Scientist: The target is a KANL3/Tex30 alpha/beta hydrolase-like domain-containing protein from Synechococcales: MGGRIASLLLDELHASTTVAAGVCLGYPFHPLGKPAQLRTHHLIDLSAPCLIFQGERDAMGRQDEVEVYSMSSAVTLQWIPDGDHSFSPRKRSGRTEEQNLCLAVQHVHSFLDSVCC

The starting antibody Fv, numbered sequentially along each chain, is: VH: DVQLQESGPSLVKPSQTLSLTCSVTGDSISNKIHSWIRKFPGNRLEYMGYVSSTGYTVYNPSLKSRISITRDTSKNQYYLDLNSVTTEDTATYYCANPAGIYWGQGTLVTVSA VL: DIVLTQSPATLSVTPGNSVSLSCRASQSVSYYLHWYQQKSHESPRLLIKYIDELLSGIPSRFSGSGSGTDFTLSINSVETEDFGMYFCQQSDDGTRTFGGGTKLEIK

Predicted complex (target, then binder):
Amino acid sequence: MGGRIASLLLDELHASTTVAAGVCLGYPFHPLGKPAQLRTHHLIDLSAPCLIFQGERDAMGRQDEVEVYSMSSAVTLQWIPDGDHSFSPRKRSGRTEEQNLCLAVQHVHSFLDSVCC
Amino acid sequence: DVQLQESGPSLVKPSQTLSLTCSVTGDSISNKIHSWIRKFPGNRLEYMGYVSSTGYTVYNPSLKSRISITRDTSKNQYYLDLNSVTTEDTATYYCANPAGIYWGQGTLVTVSA
Amino acid sequence: DIVLTQSPATLSVTPGNSVSLSCRASQSVSYYLHWYQQKSHESPRLLIKYIDELLSGIPSRFSGSGSGTDFTLSINSVETEDFGMYFCQQSDDGTRTFGGGTKLEIK
Repeated sequence: MGGRIASLLLDELHASTTVAAGVCLGYPFHPLGKPAQLRTHHLIDLSAPCLIFQGERDAMGRQDEVEVYSMSSAVTLQWIPDGDHSFSPRKRSGRTEEQNLCLAVQHVHSFLDSVCC
Repeated sequence: DVQLQESGPSLVKPSQTLSLTCSVTGDSISNKIHSWIRKFPGNRLEYMGYVSSTGYTVYNPSLKSRISITRDTSKNQYYLDLNSVTTEDTATYYCANPAGIYWGQGTLVTVSA
Repeated sequence: DIVLTQSPATLSVTPGNSVSLSCRASQSVSYYLHWYQQKSHESPRLLIKYIDELLSGIPSRFSGSGSGTDFTLSINSVETEDFGMYFCQQSDDGTRTFGGGTKLEIK
């Protein structure tokens, strides 16, 4: 929920020149168990840069679901390897949650540098 | 429009490596998932595996020691390598996106001495 | 790995009659169960995703139902263009698998 609300506010704030970009940690593309009820309307025409980190196995928007959605070119998706909604990977992936969170933090820094100053 | 097209040899000898290419037009393969599926004589489908946008692969366990799925984003292509083939690998091979929306036309590969 | 068992293997039907095709999973696949049609010399075509979501352009005579491990594809009033192979496919956690298929043929 927080990720969707942050992205909805981003275009209003970007247009006022007070916010340059937004970052979402896990966007709820649809409710659990309701993959047809998309929450992507405002992402189609978003003009402000928006970085979404999404777990590949996030039940509210798995990578294979999201790859066919229509979204603005201002939206950048960064997939978290084998991550669920909390970015937690399965043991068999060979990754840890800490590795996944560190990956996200590194990309946030790079993204903010590219759009802000 | 997104289009996928398989290419490669139609005849491969037993024990050799089967190598196929999927060429994608109409969209970039960067940040996308790529999969291979095959149909045997007798109309059985087998999901062979996929590669995620981060390079993580998931293979059918029956193929895991023989299969490799890779990609080259600069050529907008992804690839299937299947080692040590036998006549049981004779099939029509498809590239597809894992959502099942975009499919290549399929390419028949015969494994025969 | 999750095994999908489709029954019957072959279903003969007169056009205009209705049919149901069964898919049973070896363990729960949640809602990650999809249905494909494949006609001779064509690529597979996705009909239904997530148990019951009909894709755009698919006739409303097709429907899906089920939950957990038992799933059904129904075709009301079969038309001549409906003959061919039907596959269920699961996309739950781990590897993805197809069922063995049901051949729908004219009686």

Colleague: Every complex here is a computed model, so the binding outcomes are predictions, not measurements.

Scientist: The first step combines heavy-chain N97D with light-chain D92N+D93N+G94L. N97 hydrogen-bonds to target E67, D93 forms salt bridges with target R90 and R92, and D92 and G94 only graze the target. What happens?

Colleague: The variant scores far below the start and has no reliable pose. Removing an acid beside two arginines and adding one beside a glutamate plausibly both hurt, but the replacements can't be separated.

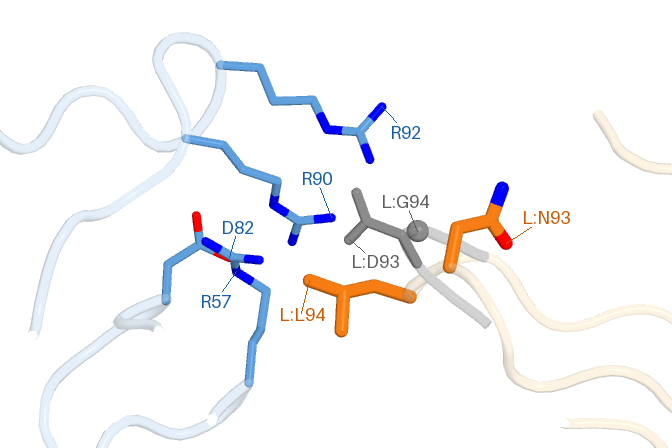
Light-chain G94L+D93N laid onto the earlier pose near target R57, D82, R90 and R92, with old side chains gray, new ones orange and target residues blue. Only one of the repeated predictions is pictured each time, with dashes for its possible hydrogen bonds; the text counts only contacts that most of the models share.

Scientist: What about light-chain E53Q? This CDR-L2 glutamate rests against target A36 and hydrogen-bonds to its backbone.

Colleague: It is a better predicted binder and becomes the parent. Q53 keeps the packing without the hydrogen bond. Shedding negative charge near an acidic patch may help, though the contacts don't clearly explain the gain.

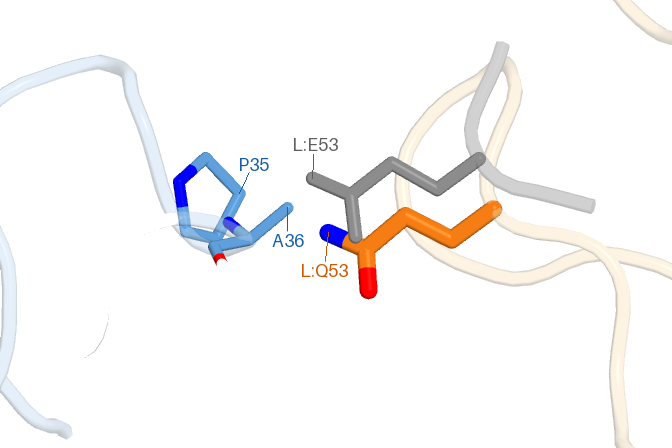
Light-chain E53Q beside target P35 and A36.

Scientist: Light-chain Y32, in CDR-L1, lies against target R62. How does Y32A fare?

Colleague: The modelled interaction gets much weaker. Alanine makes no lasting contact and the pose changes, suggesting that this position needs enough reach to meet R62.

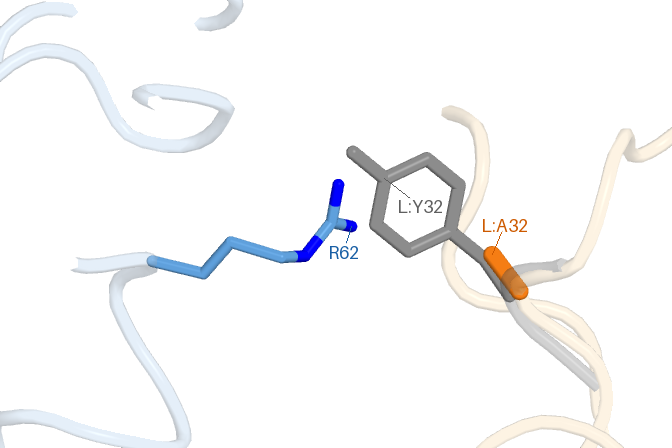
Light-chain Y32A and target R62, with the old binder laid onto the new pose.

Scientist: And light-chain Y31V, where the ring covers target G33 and P35?

Colleague: That is predicted to be neutral, so the parent stays. Valine touches both residues too, so a smaller nonpolar group seems sufficient.

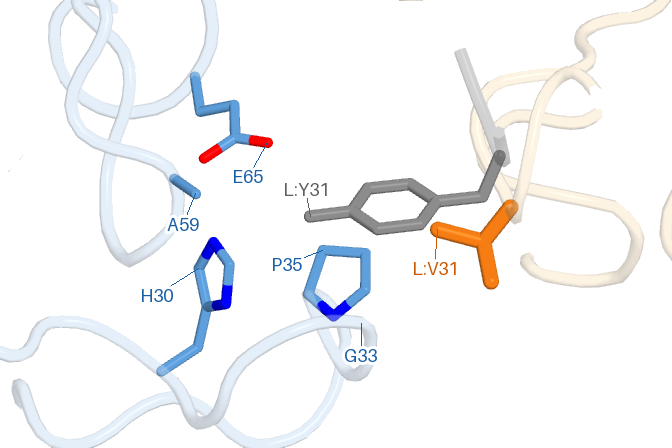
Light-chain Y31V among target H30, G33, P35, A59 and E65.

Scientist: Suppose the tyrosine against target R62 becomes arginine, light-chain Y32R?

Colleague: It scores level with the parent and isn't kept. R32 still packs against R62 despite their like charges. Its long side chain probably supplies the contact that alanine cannot.

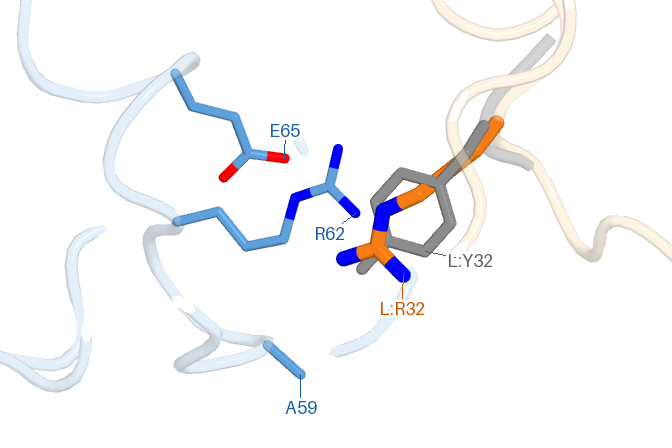
Light-chain Y32R near target A59, R62 and E65.

Scientist: Next is heavy-chain I33G with light-chain G94D. I33 touches target Q63 and D64, and its backbone hydrogen-bonds to target E67. G94 just brushes target R90 and R92.

Colleague: The modelled interaction gets stronger, and both carry forward. D94 forms salt bridges with both arginines, while G33 keeps the backbone bond without the packing. Charge pairing is a plausible reason, though glycine may also ease the fit.

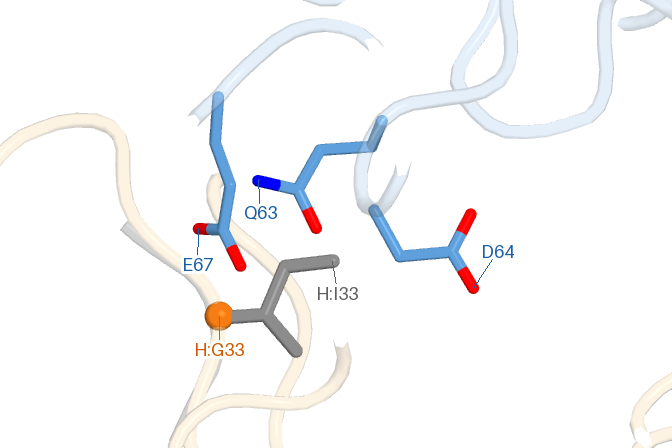
Heavy-chain I33G beside target Q63, D64 and E67.

Scientist: Then light-chain S91Q+D94Q, in CDR-L3? S91 hydrogen-bonds to target R62 through backbone and side chain, and D94 has those salt bridges.

Colleague: This is a much poorer predicted binder. Q91 retains only the backbone bond, and neutral Q94 hardly reaches target R90 and R92. Either loss could be responsible.

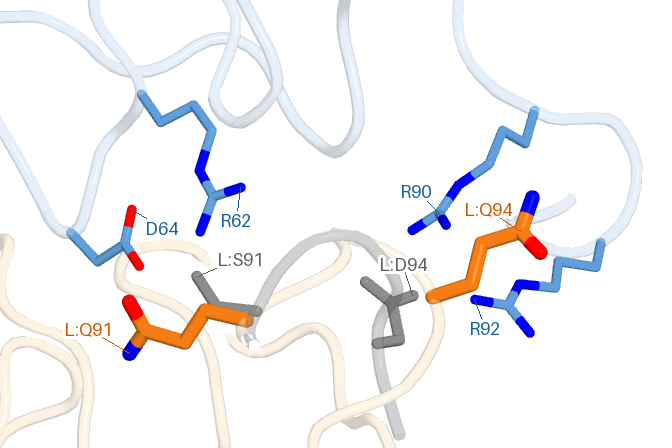
Light-chain S91Q+D94Q near target R62, D64, R90 and R92.

Scientist: How about heavy-chain H34L with light-chain Y32R? H34 has no persistent target contact, and Y32 leans on target R62.

Colleague: The prediction is essentially unchanged, and so is the parent. L34 stays off the target. R32 packs against R62 and adds a salt bridge to target E65, so attraction and repulsion may roughly cancel.

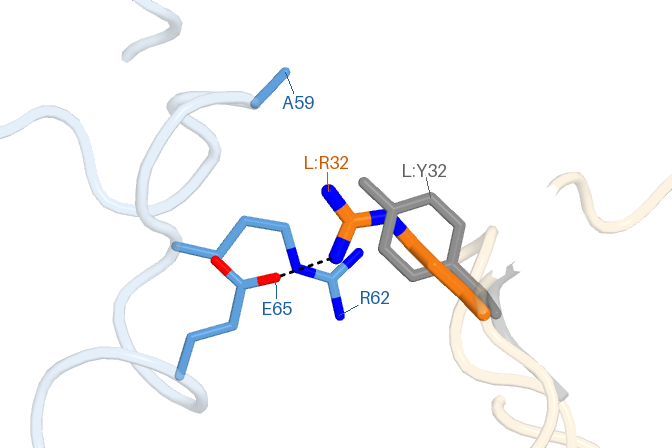
Light-chain Y32R with target A59, R62 and E65.

Scientist: Now take heavy-chain S53Y+I101F with light-chain Q53M+D94Q. S53 hydrogen-bonds to target E56 and touches target Q63 and W79. I101 meets target V68, Q53 meets target A36, and D94 pairs with the two arginines.

Colleague: The set is predicted to be strongly deleterious, and no trustworthy pose emerges. The new rings may crowd the interface, and the charge at light-chain 94 is gone again, but no single cause is isolated.

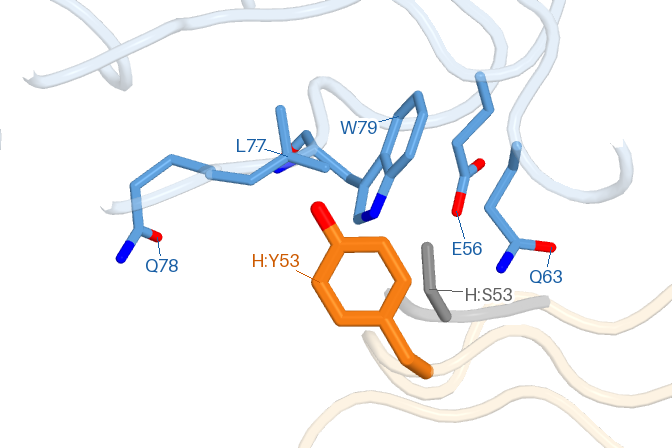
Heavy-chain S53Y laid onto the earlier pose near target E56, Q63, L77, Q78 and W79.

Scientist: What of heavy-chain N31Y+T54V? N31 hydrogen-bonds to the backbone of target L77. T54, in CDR-H2, bonds to target E56 and packs against it and target W79 and P81.

Colleague: It scores far below the parent. Y31 only skims the surface, and V54 keeps W79 and P81 but loses E56. Valine has threonine's shape without its hydroxyl, so lost hydrogen bonds, at either position, are a likely cause.

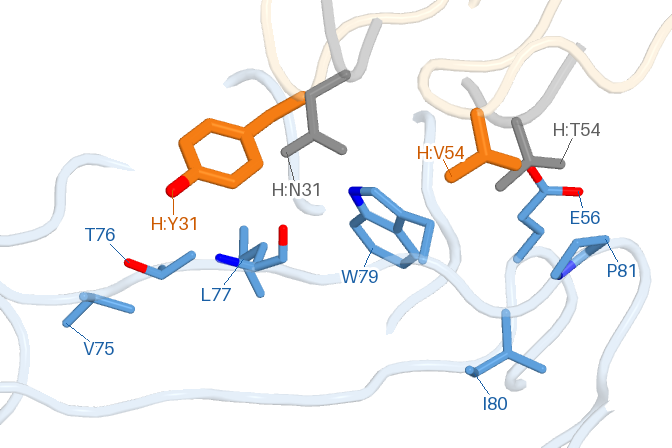
Heavy-chain N31Y+T54V near target E56, L77, W79 and P81.

Scientist: And heavy-chain G33R+T54W? G33 offers only its backbone bond to target E67, while T54 holds target E56, W79 and P81.

Colleague: The modelled interaction gets much weaker. Yet R33 forms salt bridges with target D64 and E67, and W54 spreads over target W79, P81, L103 and H107. Heavy-chain 52 and 54 both lose their bonds to E56, and the added contacts apparently don't compensate.

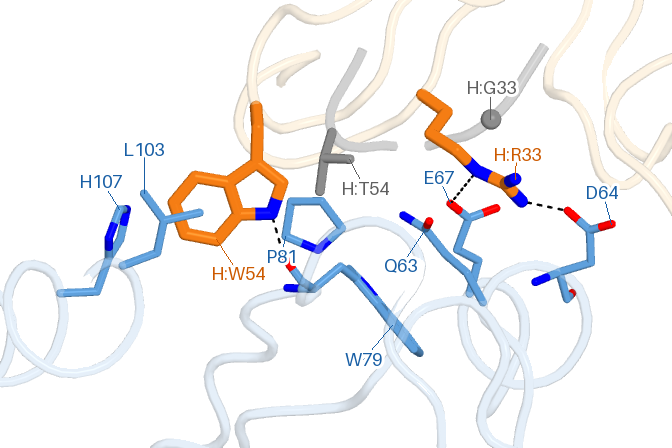
Heavy-chain G33R+T54W among target Q63, D64, E67, W79, P81, L103 and H107.

Scientist: Consider heavy-chain G33L+H34L with light-chain S30D+T95P. Of these, only G33 has a steady contact, its backbone bond to target E67.

Colleague: That is a poorer predicted binder. L33 packs on target Q63 and E67 but loses the bond, and the other three stay clear of the target. Bulk at 33 may displace the loop, though indirect effects of the others remain possible.

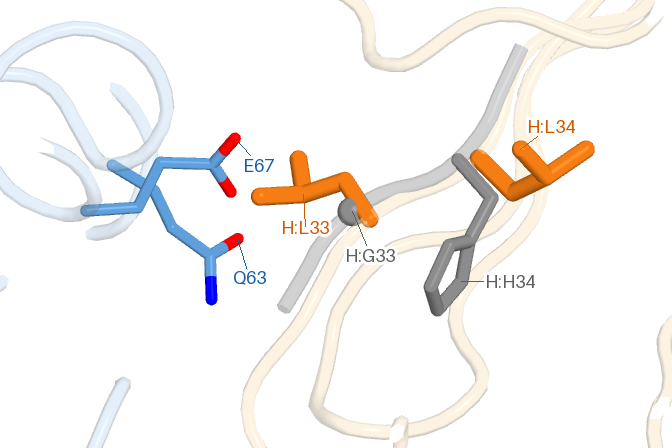
Heavy-chain G33L+H34L near target Q63 and E67.

Scientist: What about heavy-chain H34L+Y56L+P98L with light-chain Y32R? Y56 touches target D82 and S93, P98 in CDR-H3 touches target D64, Y32 lies on target R62, and H34 makes no steady contact.

Colleague: This scores above the parent and replaces it. L56 packs on target P81 and D82, and R32 stays against R62. L98 covers target Q63 and D64, and its backbone bonds to target E67, using an amide hydrogen that proline lacks. Heavy-chain N97 also bonds to E67, while G33 lets go. Since H34L and Y32R together were neutral, the gain probably involves Y56L, P98L or both.

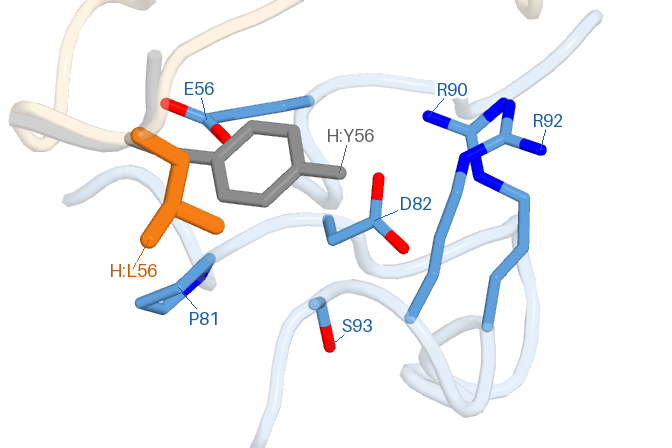
Heavy-chain Y56L near target E56, P81, D82, R90, R92 and S93.

Scientist: How does heavy-chain S30T+I101V do? S30 sits off the target, and I101 rests on target V68.

Colleague: It is predicted to be neutral and isn't adopted. T30 makes no steady contact and V101 only grazes V68, suggesting that close packing there matters little.

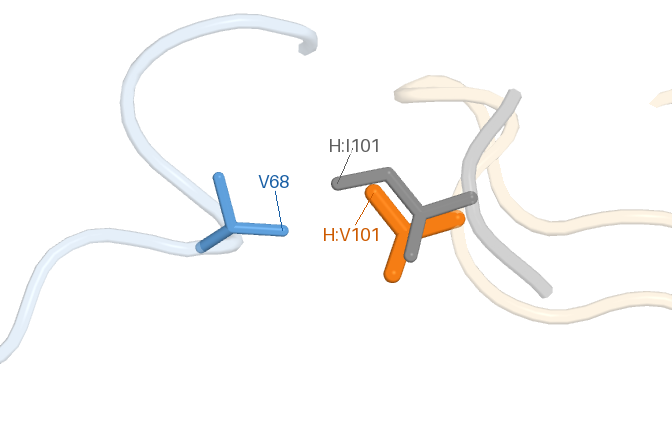
Heavy-chain I101V beside target V68.

Scientist: And heavy-chain I101V, again at target V68, with light-chain T95L, at a position without steady contact?

Colleague: It scores about the same, so the parent stands. Here V101 does pack against V68, while L95 stays away from the target. Either branched side chain seems adequate at 101.

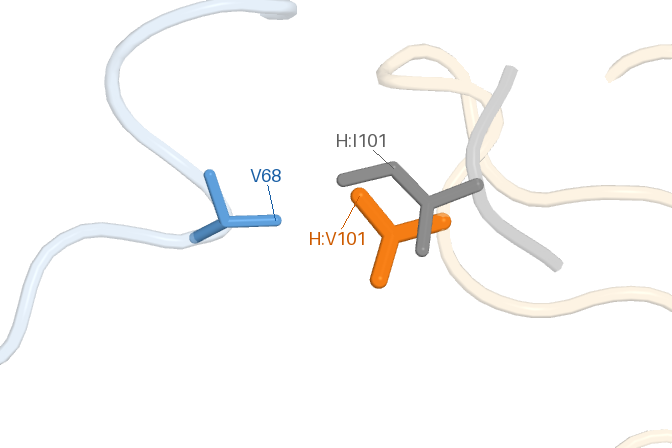
Heavy-chain I101V and target V68.

Scientist: Which design comes out best overall?

Colleague: The one with heavy-chain I33G+H34L+Y56L+P98L and light-chain Y32R+E53Q+G94D. It is a far better predicted binder than the start, with a confidently modelled interface: VH: DVQLQESGPSLVKPSQTLSLTCSVTGDSISNKGLSWIRKFPGNRLEYMGYVSSTGLTVYNPSLKSRISITRDTSKNQYYLDLNSVTTEDTATYYCANLAGIYWGQGTLVTVSA VL: DIVLTQSPATLSVTPGNSVSLSCRASQSVSYRLHWYQQKSHESPRLLIKYIDQLLSGIPSRFSGSGSGTDFTLSINSVETEDFGMYFCQQSDDDTRTFGGGTKLEIK

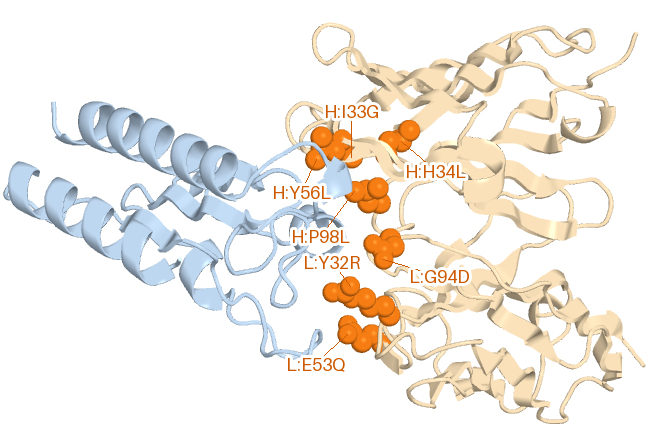
The whole final complex, with the target pale blue, the binder pale orange and side chains that differ from the start as orange spheres.

Scientist: So what does this target want from a binder?

Colleague: On the heavy chain, the predictions favor small hydroxyl residues at 52 to 54, bonding to target E56 and Q63 beside W79 and P81. They favor N97 and the backbone of 98 and 99 bonding to target E67, with glycine at 33, leucines at 56 and 98, and isoleucine or valine at 101.

On the light chain, they favor an acid at 94 for target R90 and R92, with R96 pairing with target D64. Target R62 is met by S91 and a long side chain at 32. Y50 and tyrosine or valine at 31 cover target P35, and neutral glutamine at 53 suits target A36.

They disfavor alanine at light-chain 32. With less certainty, because these replacements come in groups, they also disfavor stripping acids from light-chain 93 or 94, an acid at heavy-chain 97, losing the hydroxyl at heavy-chain 54, and bulk at heavy-chain 31, 33 or 53.